# Nanobody contacts on Aminoglycoside-2''-adenylyltransferase, substitution by substitution

The target is Aminoglycoside-2''-adenylyltransferase from *Novosphingobium*.

Target sequence: MTLAAPLRSTLLAVADVMAPARHDWWIVASAALALHGVEVGDVRDVDVLIDPRDAAAVLDPLGLKPAVGRSDGRFRSDLFVTWTSAALPIELFAGFDVFDGATWRGVIPTSREPISVGDSIIWVPSRADLHAMLLRFGRDKDIARAALLNPSDPFPSRSGSA

Starting nanobody: QVKLQESGGGLVQPGESLTLSCAVSVRGSTFHIMGWYRQAPGKQREMVASILRNGGTNYLDSVKGRFTVSRDNTKNTVKLQMNSLKPEDTAIYYCNAYGSYLDDRESYWGQGTQVTVSS

Predicted starting complex, target first:
């Protein structure tokens, strides 16, 4: 697998940044798709889902303080912090919820897979978990990306509203 | 078994420079993050500078542009170049390292070295 140089460099930095963590974490969104071999165009940032119990330990060596999470009508998080000293921005967030049209539901992958980048291990959801997450996100782009993860599914199902 | 030993502290006048060094008893490339913290009397310990194995650096806002952190993985050292020192930089400076998660996450601290900038 060949990754673009800025993405590869940023992923190596993620492995270092996440060293203080005691709980599972994942690369998610476009970088996770790229790590599974999906063509997503230029990846412009790297999203890392972390456990809120690890927030202080991960942020302190970076000189960052926990920040209030972001929210819109579809996504929210309890914590959201950006670290910009790598080649691409690294976005760390915890307590991630998605609105399904009626309620807010937590999003935590049930598995993780190791991906080797140089001498480092990066964690991503399994293809199946990432596929399920994208369907729950429910935006048109998420549904299209879910189909790319499972190209033999000519009639992909959606969860939640789109 | 892992030991961190700081050196290079001392008494200086405002505007002078010091170089702190931290020697590590194991391969420096083992640690994902190495860095420097400081604690002034009556204050909490604060991160001053850190450097990732893969080269990224982080700095406390009040030292940006004055301090530079570096690491030499072949010599198992991390250094802090401290320029344009101010009385508010007076503190005990501690070397810190985080190991690989594969060997259980561990954080290691040195004993500290005093830096005093006269007022």
């Amino acid at each position: 697998m060949t990754l673009a140089a800025p993405l590869r460099s940023t992923l190596l930095a993620v492995a270092d940044v996440m060293a203080p963590a005691r709980h599972d974490w994942w690369i998610v969104a476009s970088a996770a798709l790229a790590l599974h071999g999906v063509e997503v165009g230029d990846v412009r940032d790297v999203d890392v889902l972390i456990d809120p119990r690890d927030a202080a330990a991960v942020l302190d060596p970076l000189g960052l303080k926990p920040a209030v999470g972001r929210s819109d009508g579809r996504f929210r998080s309890d914590l959201f912090v950006t670290w910009t000293s790598a080649a691409l921005p690294i976005e760390l967030f915890a307590g991630f919820d998605v609105f399904d049209g009626a309620t807010w539901r937590g999003v935590i992958p049930t598995s993780r897979e190791p991906i080797s980048v140089g001498d480092s291990i990066i964690w991503v959801p399994s293809r199946a978990d990432l596929h399920a997450m994208l369907l729950r996100f429910g935006r048109d782009k998420d549904i299209a990306r879910a189909a790319l993860l499972n190209p033999s599914d000519p009639f992909p199902s959606r969860s939640g509203s789109a | 078994q892992v030991k961190l030993q700081e050196s290079g502290g001392g008494l200086v006048q405002p505007g002078e420079s010091l170089t702190l060094s931290c020697a590590v008893s194991v391969r420096g490339s083992t640690f994902h993050i190495m860095g420097w913290y400081r604690q002034a009397p009556g204050k909490q310990r604060e991160m001053v500078a850190s450097i990732l194995r893969n080269g990224g650096t982080n700095y406390l806002d009040s030292v940006k542009g004055r301090f530079t952190v570096s690491r030499d993985n072949t010599k198992n050292t991390v250094k802090l170049q401290m320029n344009s020192l101010k009385p508010e930089d007076t503190a005990i400076y501690y070397c810190n390292a985080y190991g690989s998660y594969l060997d259980d996450r561990e954080s290691y601290w040195g004993q500290g070295t005093q830096v005093t900038v006269s007022s």

Every structure here is a model, and every effect on binding comes from a computed score of the interface, not from an experiment.

## The middle of CDR2 and its CDR1 neighbour

The first mutant carries Leu52Thr, in CDR2 of the binder. Computed binding goes down sharply, so the starting design remains the running best. Leu52 sits against the target's Ala13, Asp16, Val17 and Trp83. With Thr52 the model no longer settles on a placement it trusts, so no new contacts can be read. A likely reason is that threonine, smaller and more polar, fills this largely greasy spot less well.

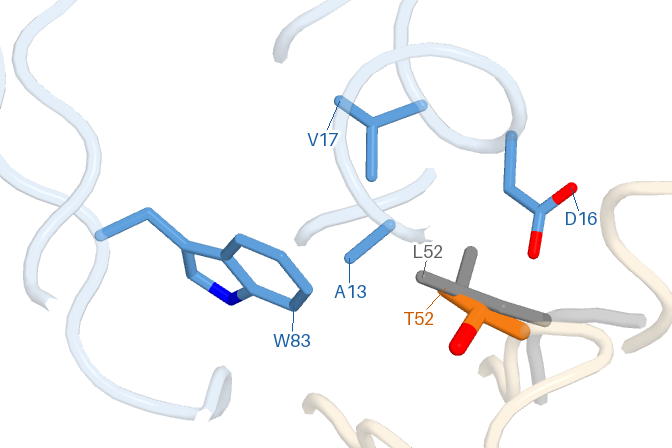
Leu52Thr beside the target's Ala13, Asp16, Val17 and Trp83, with the old side chain in gray, the new one in orange and the target in blue. Dashes in these pictures mark polar contacts in a single prediction; the text follows the consensus of the predictions, so the two can differ.

The next mutant pairs His32Pro in CDR1 with Gly56Leu in CDR2. The modelled interaction gets stronger, and both substitutions are carried forward. His32 hydrogen-bonds to the target's Asp16 and packs on Asp16 and Ala19; Pro32 gives up the hydrogen bond but still rests on both residues. Gly56 has no steady contact with the target, whereas Leu56 lies against Trp83 and Ala86. Elsewhere, the binder's Arg53 loses its backbone hydrogen bond to Asp16 and another to Ser120, though it now packs on Asp16, and Leu52 lets go of Ala13. The new nonpolar contact from Leu56 probably helps, but the two changes were never separated, so neither can claim the gain.

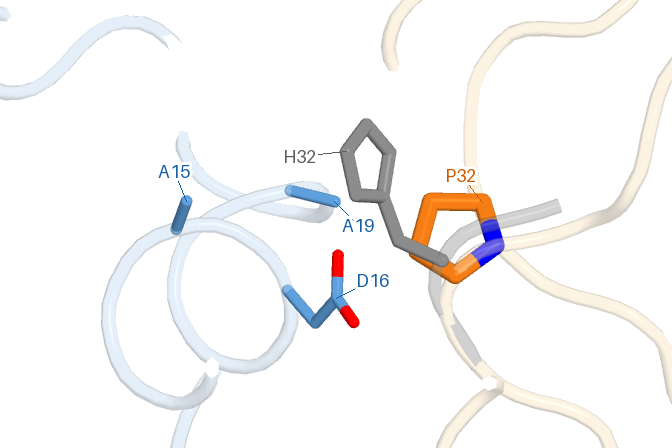
His32Pro beside the target's Ala15, Asp16 and Ala19.

Two CDR2 leucines then become tyrosines together: Leu52Tyr and Leu56Tyr. This pair is predicted to destabilize the complex by a wide margin, and it is dropped. Before the change, Leu52 packs against the target's Val17 and Trp83, and Leu56 against Trp83 and Ala86. Afterwards the binder is modelled on a different patch of the target, where Tyr52 hydrogen-bonds to His131 and touches Leu135, Ile143, Ala146, Ala147 and Pro154, while Tyr56 meets Ala147. The bulkier, more polar tyrosines may not fit the original site, though the pair cannot show which one matters more.

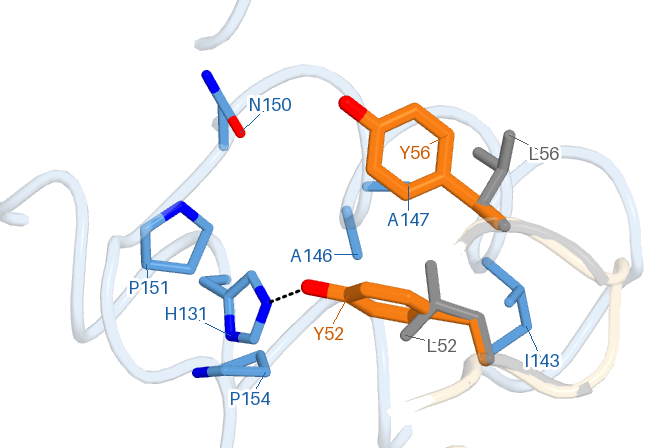
Leu52Tyr and Leu56Tyr near the target's His131, Ile143, Ala146, Ala147, Asn150, Pro151 and Pro154, with the old binder laid onto the new pose.

## The end of CDR2 and the CDR3 arginine

Here Asn58Tyr, at the end of CDR2, is combined with Arg105Phe in CDR3. Predicted affinity is far lower, and the running best stands. Asn58 packs against the target's Leu62 and hydrogen-bonds to Trp83, while Arg105 only grazes Ala21 and Arg22. Neither new side chain can be placed with confidence. Asn58 has more contact to lose, and a large aromatic ring may be too big for its place, but the double change leaves the blame unassigned.

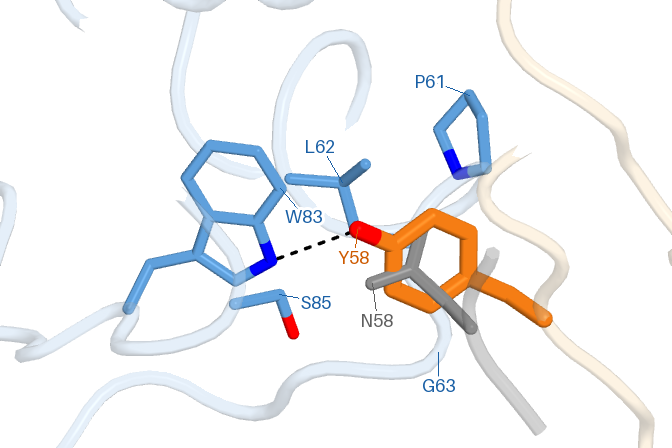
Asn58Tyr beside the target's Pro61, Leu62, Gly63, Trp83 and Ser85.

## Along CDR2

Ser50Phe replaces a small polar residue at the start of CDR2 with a large aromatic one. The modelled interaction gets much weaker, and serine is kept. In the running best, the Ser50 side chain hydrogen-bonds to the backbone of the target's Pro61. Phenylalanine has no polar group in its side chain to replace that bond, and its bulk may also be a problem. The model offers no dependable position for Phe50.

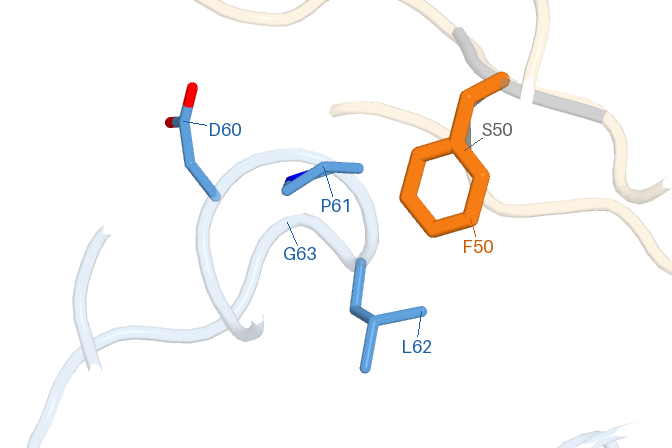
Ser50Phe beside the target's Asp60, Pro61, Leu62 and Gly63, with the variant laid onto the earlier design's pose.

Leu56Lys changes one of the residues carried forward earlier. Computed binding drops a long way, so Leu56 stays. It lies against the target's Trp83 and Ala86, a mostly nonpolar setting in which a charged lysine is probably a poor replacement. With Lys56, the model commits to no reliable arrangement. This supports leucine over lysine here, but says nothing direct about leucine against the original glycine.

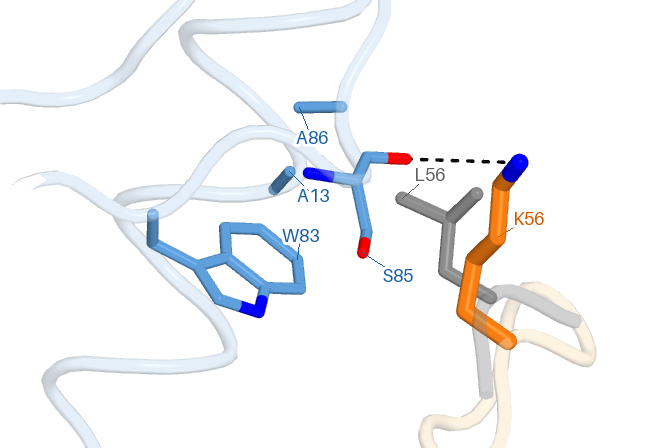
Leu56Lys beside the target's Ala13, Trp83, Ser85 and Ala86.

Arg53His follows, also in CDR2. The mutant is predicted to destabilize the complex severely, and the running best is unchanged. Arg53 packs on the target's Asp16 and forms a salt bridge with it. Histidine is shorter and often uncharged near neutral pH, so it is likely a weaker partner for that acid. No trustworthy contacts can be listed for His53.

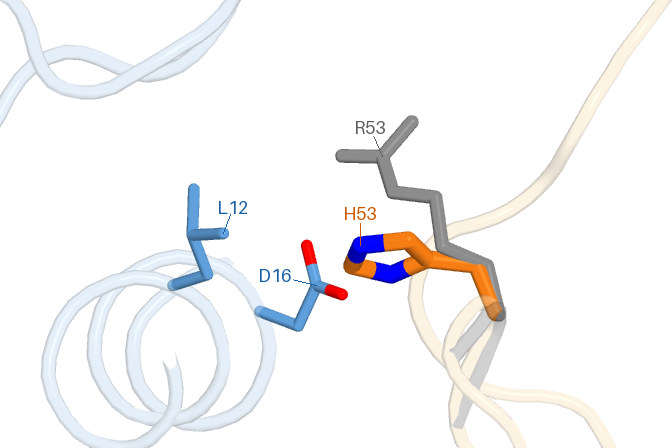
Arg53His beside the target's Leu12 and Asp16, with the variant laid onto the earlier design's pose.

Next door, Asn54Asp swaps an amide for an acid of nearly the same size. Predicted affinity falls heavily, and asparagine is retained. That is a large effect for a residue which, in the running best, makes only a faint contact with the target's Ala13. The contact alone does not explain it. The added negative charge, close to where Arg53 pairs with the target's Asp16, may be the trouble, but the pose of Asp54 is too uncertain to check.

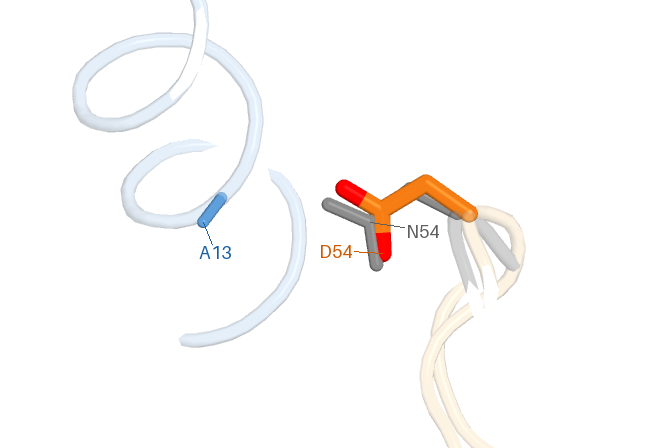
Asn54Asp beside the target's Ala13, with the variant laid onto the earlier design's pose.

Another double mutant joins Ser50Asn to Leu52Phe. Computed binding is far lower, and neither substitution is adopted. Ser50 holds the backbone of the target's Pro61 through a hydrogen bond, and Leu52 packs on Val17 and Trp83. Both replacements are larger than the residues they replace, so crowding is a plausible cause. With neither one confidently placed, and the two tested only together, the fault could lie with either or both.

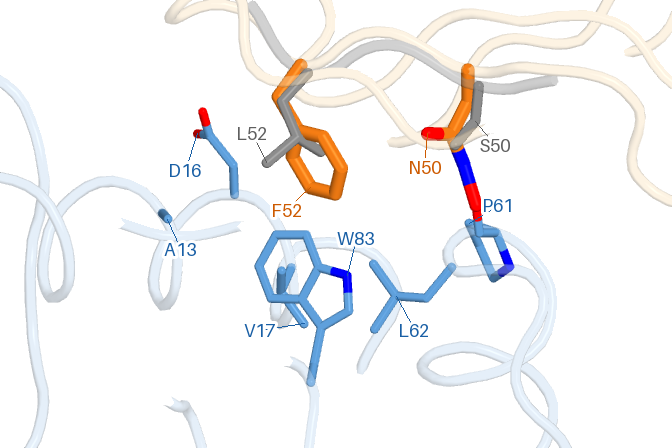
Leu52Phe and Ser50Asn beside the target's Ala13, Asp16, Val17, Pro61, Leu62 and Trp83.

Asn58Gly removes the side chain at the end of CDR2. The modelled interaction becomes weaker, though this time the complex keeps a readable pose. The running best stays in place. Asn58's packing on the target's Leu62 and its hydrogen bond to Trp83 are gone, and Gly58 only brushes Pro61 and Leu62. The binder's Met47 picks up packing on Asp60 and Ser50 on Pro61, which evidently does not make up the difference. Losing the polar side chain is the simplest explanation.

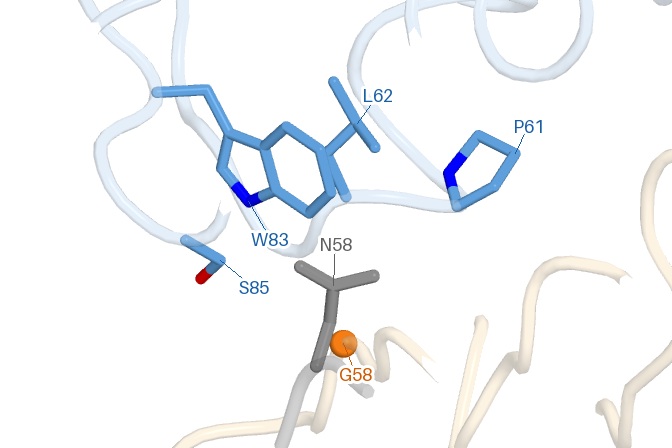
Asn58Gly beside the target's Pro61, Leu62, Trp83 and Ser85.

Thr57Asn sits one position earlier in the chain. It, too, lowers computed binding, and threonine is kept. Neither Thr57 nor Asn57 has steady contact with the target, and the only recorded shift is extra packing of the binder's Ser50 on Pro61. The contacts do not account for this result.

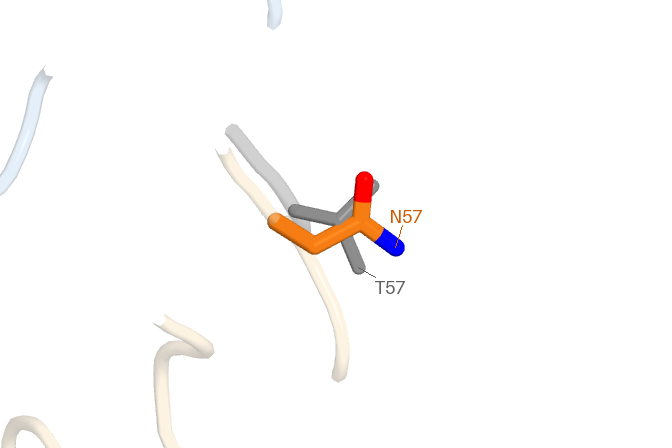
Thr57Asn, with no target residue close enough to be drawn.

## CDR3 and the end of CDR2

In CDR3, Glu106Ser trades a long acidic side chain for a short polar one. The mutant is predicted to stabilize the complex, and it becomes the running best. Glu106 has no steady contact with the target; Ser106 comes just within reach of Arg22, and the binder's Met47 gains packing on Asp60. These are small changes, so they explain the improvement only in part.

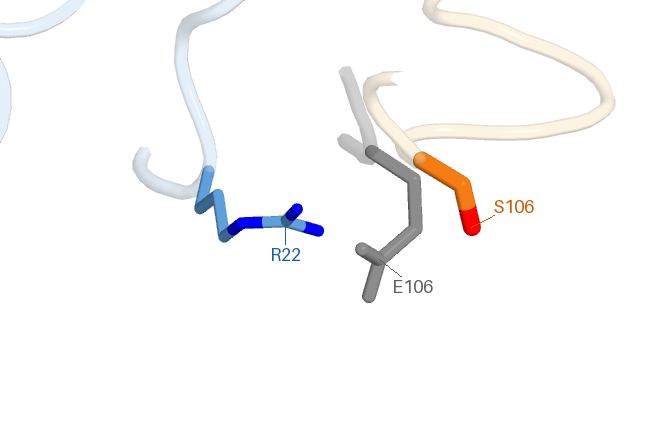
Glu106Ser beside the target's Arg22.

Asn58Lys returns to the end of CDR2 with a longer, positively charged side chain. Predicted affinity is much lower, and asparagine holds its place. In the new running best, Asn58 packs on the target's Leu62 and Trp83 and hydrogen-bonds to Trp83. Lysine's length and charge probably suit this spot badly, and the model finds no convincing position for it.

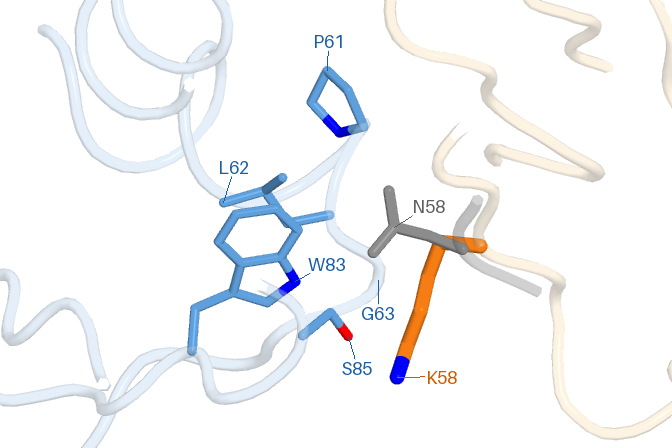
Asn58Lys beside the target's Pro61, Leu62, Gly63, Trp83 and Ser85.

## CDR1 and the arginine of CDR2

Ile33Leu is a mild exchange in CDR1, between two nonpolar side chains of similar size. Computed binding is essentially unchanged, and the mutant is not carried forward. Ile33 touches the target's Asp16, Val17, Pro20 and Pro61, whereas Leu33 keeps only the two prolines. The binder's Tyr98 also loses its packing on Pro61. The similar chemistry of the two residues may be why these losses cost so little.

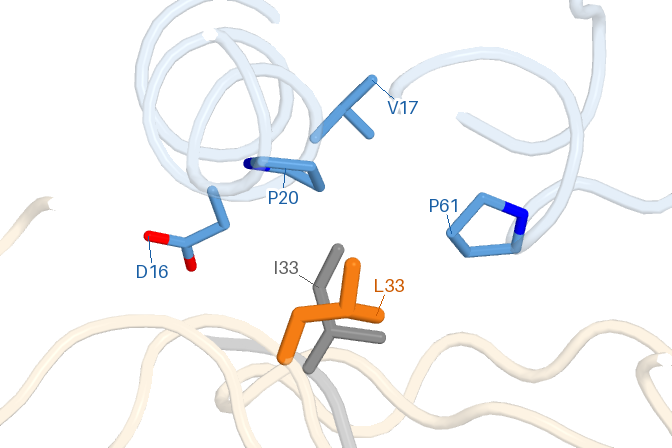
Ile33Leu beside the target's Asp16, Val17, Pro20 and Pro61.

Ser29Phe places a large aromatic residue earlier in CDR1. The modelled interaction strengthens, and this mutant is the new running best. Neither Ser29 nor Phe29 has steady contact with the target, so any benefit must be indirect. Elsewhere in the binder, Tyr37 gains a hydrogen bond to Asp60, and Ser106 now packs on Pro20 and hydrogen-bonds to its backbone, while Asn58 loses its packing on Trp83. How Phe29 would bring this about is not visible in the contacts.

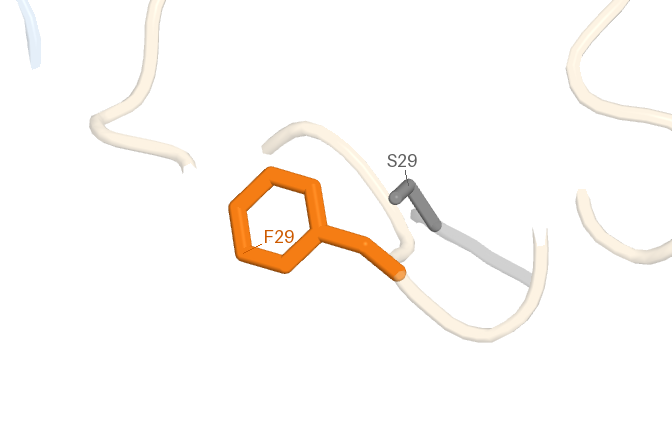
Ser29Phe, with no target residue close enough to be drawn.

Arg53Asp reverses the charge at a CDR2 position already tested with histidine. It is predicted to destabilize the complex strongly, and arginine remains. Arg53 is the salt-bridge partner of the target's Asp16; an aspartate there would put two negative charges near each other, which likely repel. No confident arrangement emerges for Asp53.

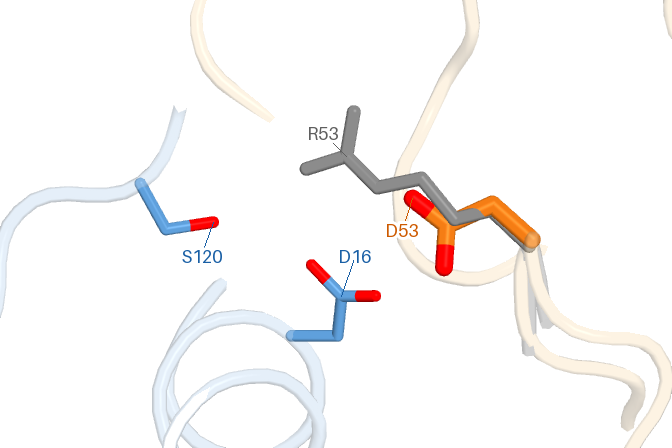
Arg53Asp beside the target's Asp16 and Ser120, with the variant laid onto the earlier design's pose.

The overall best is therefore the Ser29Phe mutant, which also carries His32Pro, Gly56Leu and Glu106Ser. Its predicted affinity is far higher than that of the starting design, and its modelled interface is confident.

Final nanobody: QVKLQESGGGLVQPGESLTLSCAVSVRGFTFPIMGWYRQAPGKQREMVASILRNGLTNYLDSVKGRFTVSRDNTKNTVKLQMNSLKPEDTAIYYCNAYGSYLDDRSSYWGQGTQVTVSS

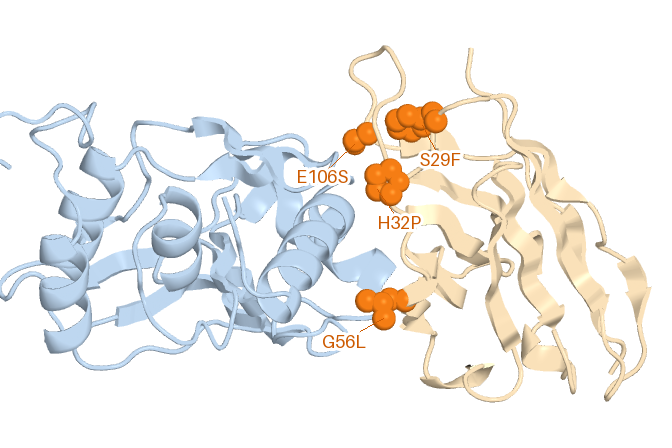
The whole final complex, with the target in pale blue, the binder in pale orange and the side chains that differ from the start as orange spheres.

## What this target wants from a binder

The predictions favor an arginine at binder position 53, facing the target's Asp16: both histidine and aspartate cost a great deal. They also favor asparagine at 58, near Leu62 and Trp83. Glycine there is worse and lysine far worse, while tyrosine failed only alongside a second change.

At 52, leucine is the best residue tried. Threonine fails on its own; tyrosine and phenylalanine fail in pairs, so the case against them is less certain. At 50, a small serine that can reach the backbone of Pro61 looks preferable to phenylalanine, and perhaps to asparagine. At 56, near Trp83 and Ala86, leucine is favored over lysine, though its advantage over glycine was seen only together with His32Pro.

Position 33 accepts isoleucine or leucine against the two prolines. A short polar serine at 106 is preferred to glutamate and ends up in contact with Pro20 and Arg22. Around Asp16, added negative charge on the binder is best avoided, as Arg53Asp and perhaps Asn54Asp suggest. Finally, positions 29 and 57 show that residues without steady contact can still shift the prediction, for reasons the contacts leave open.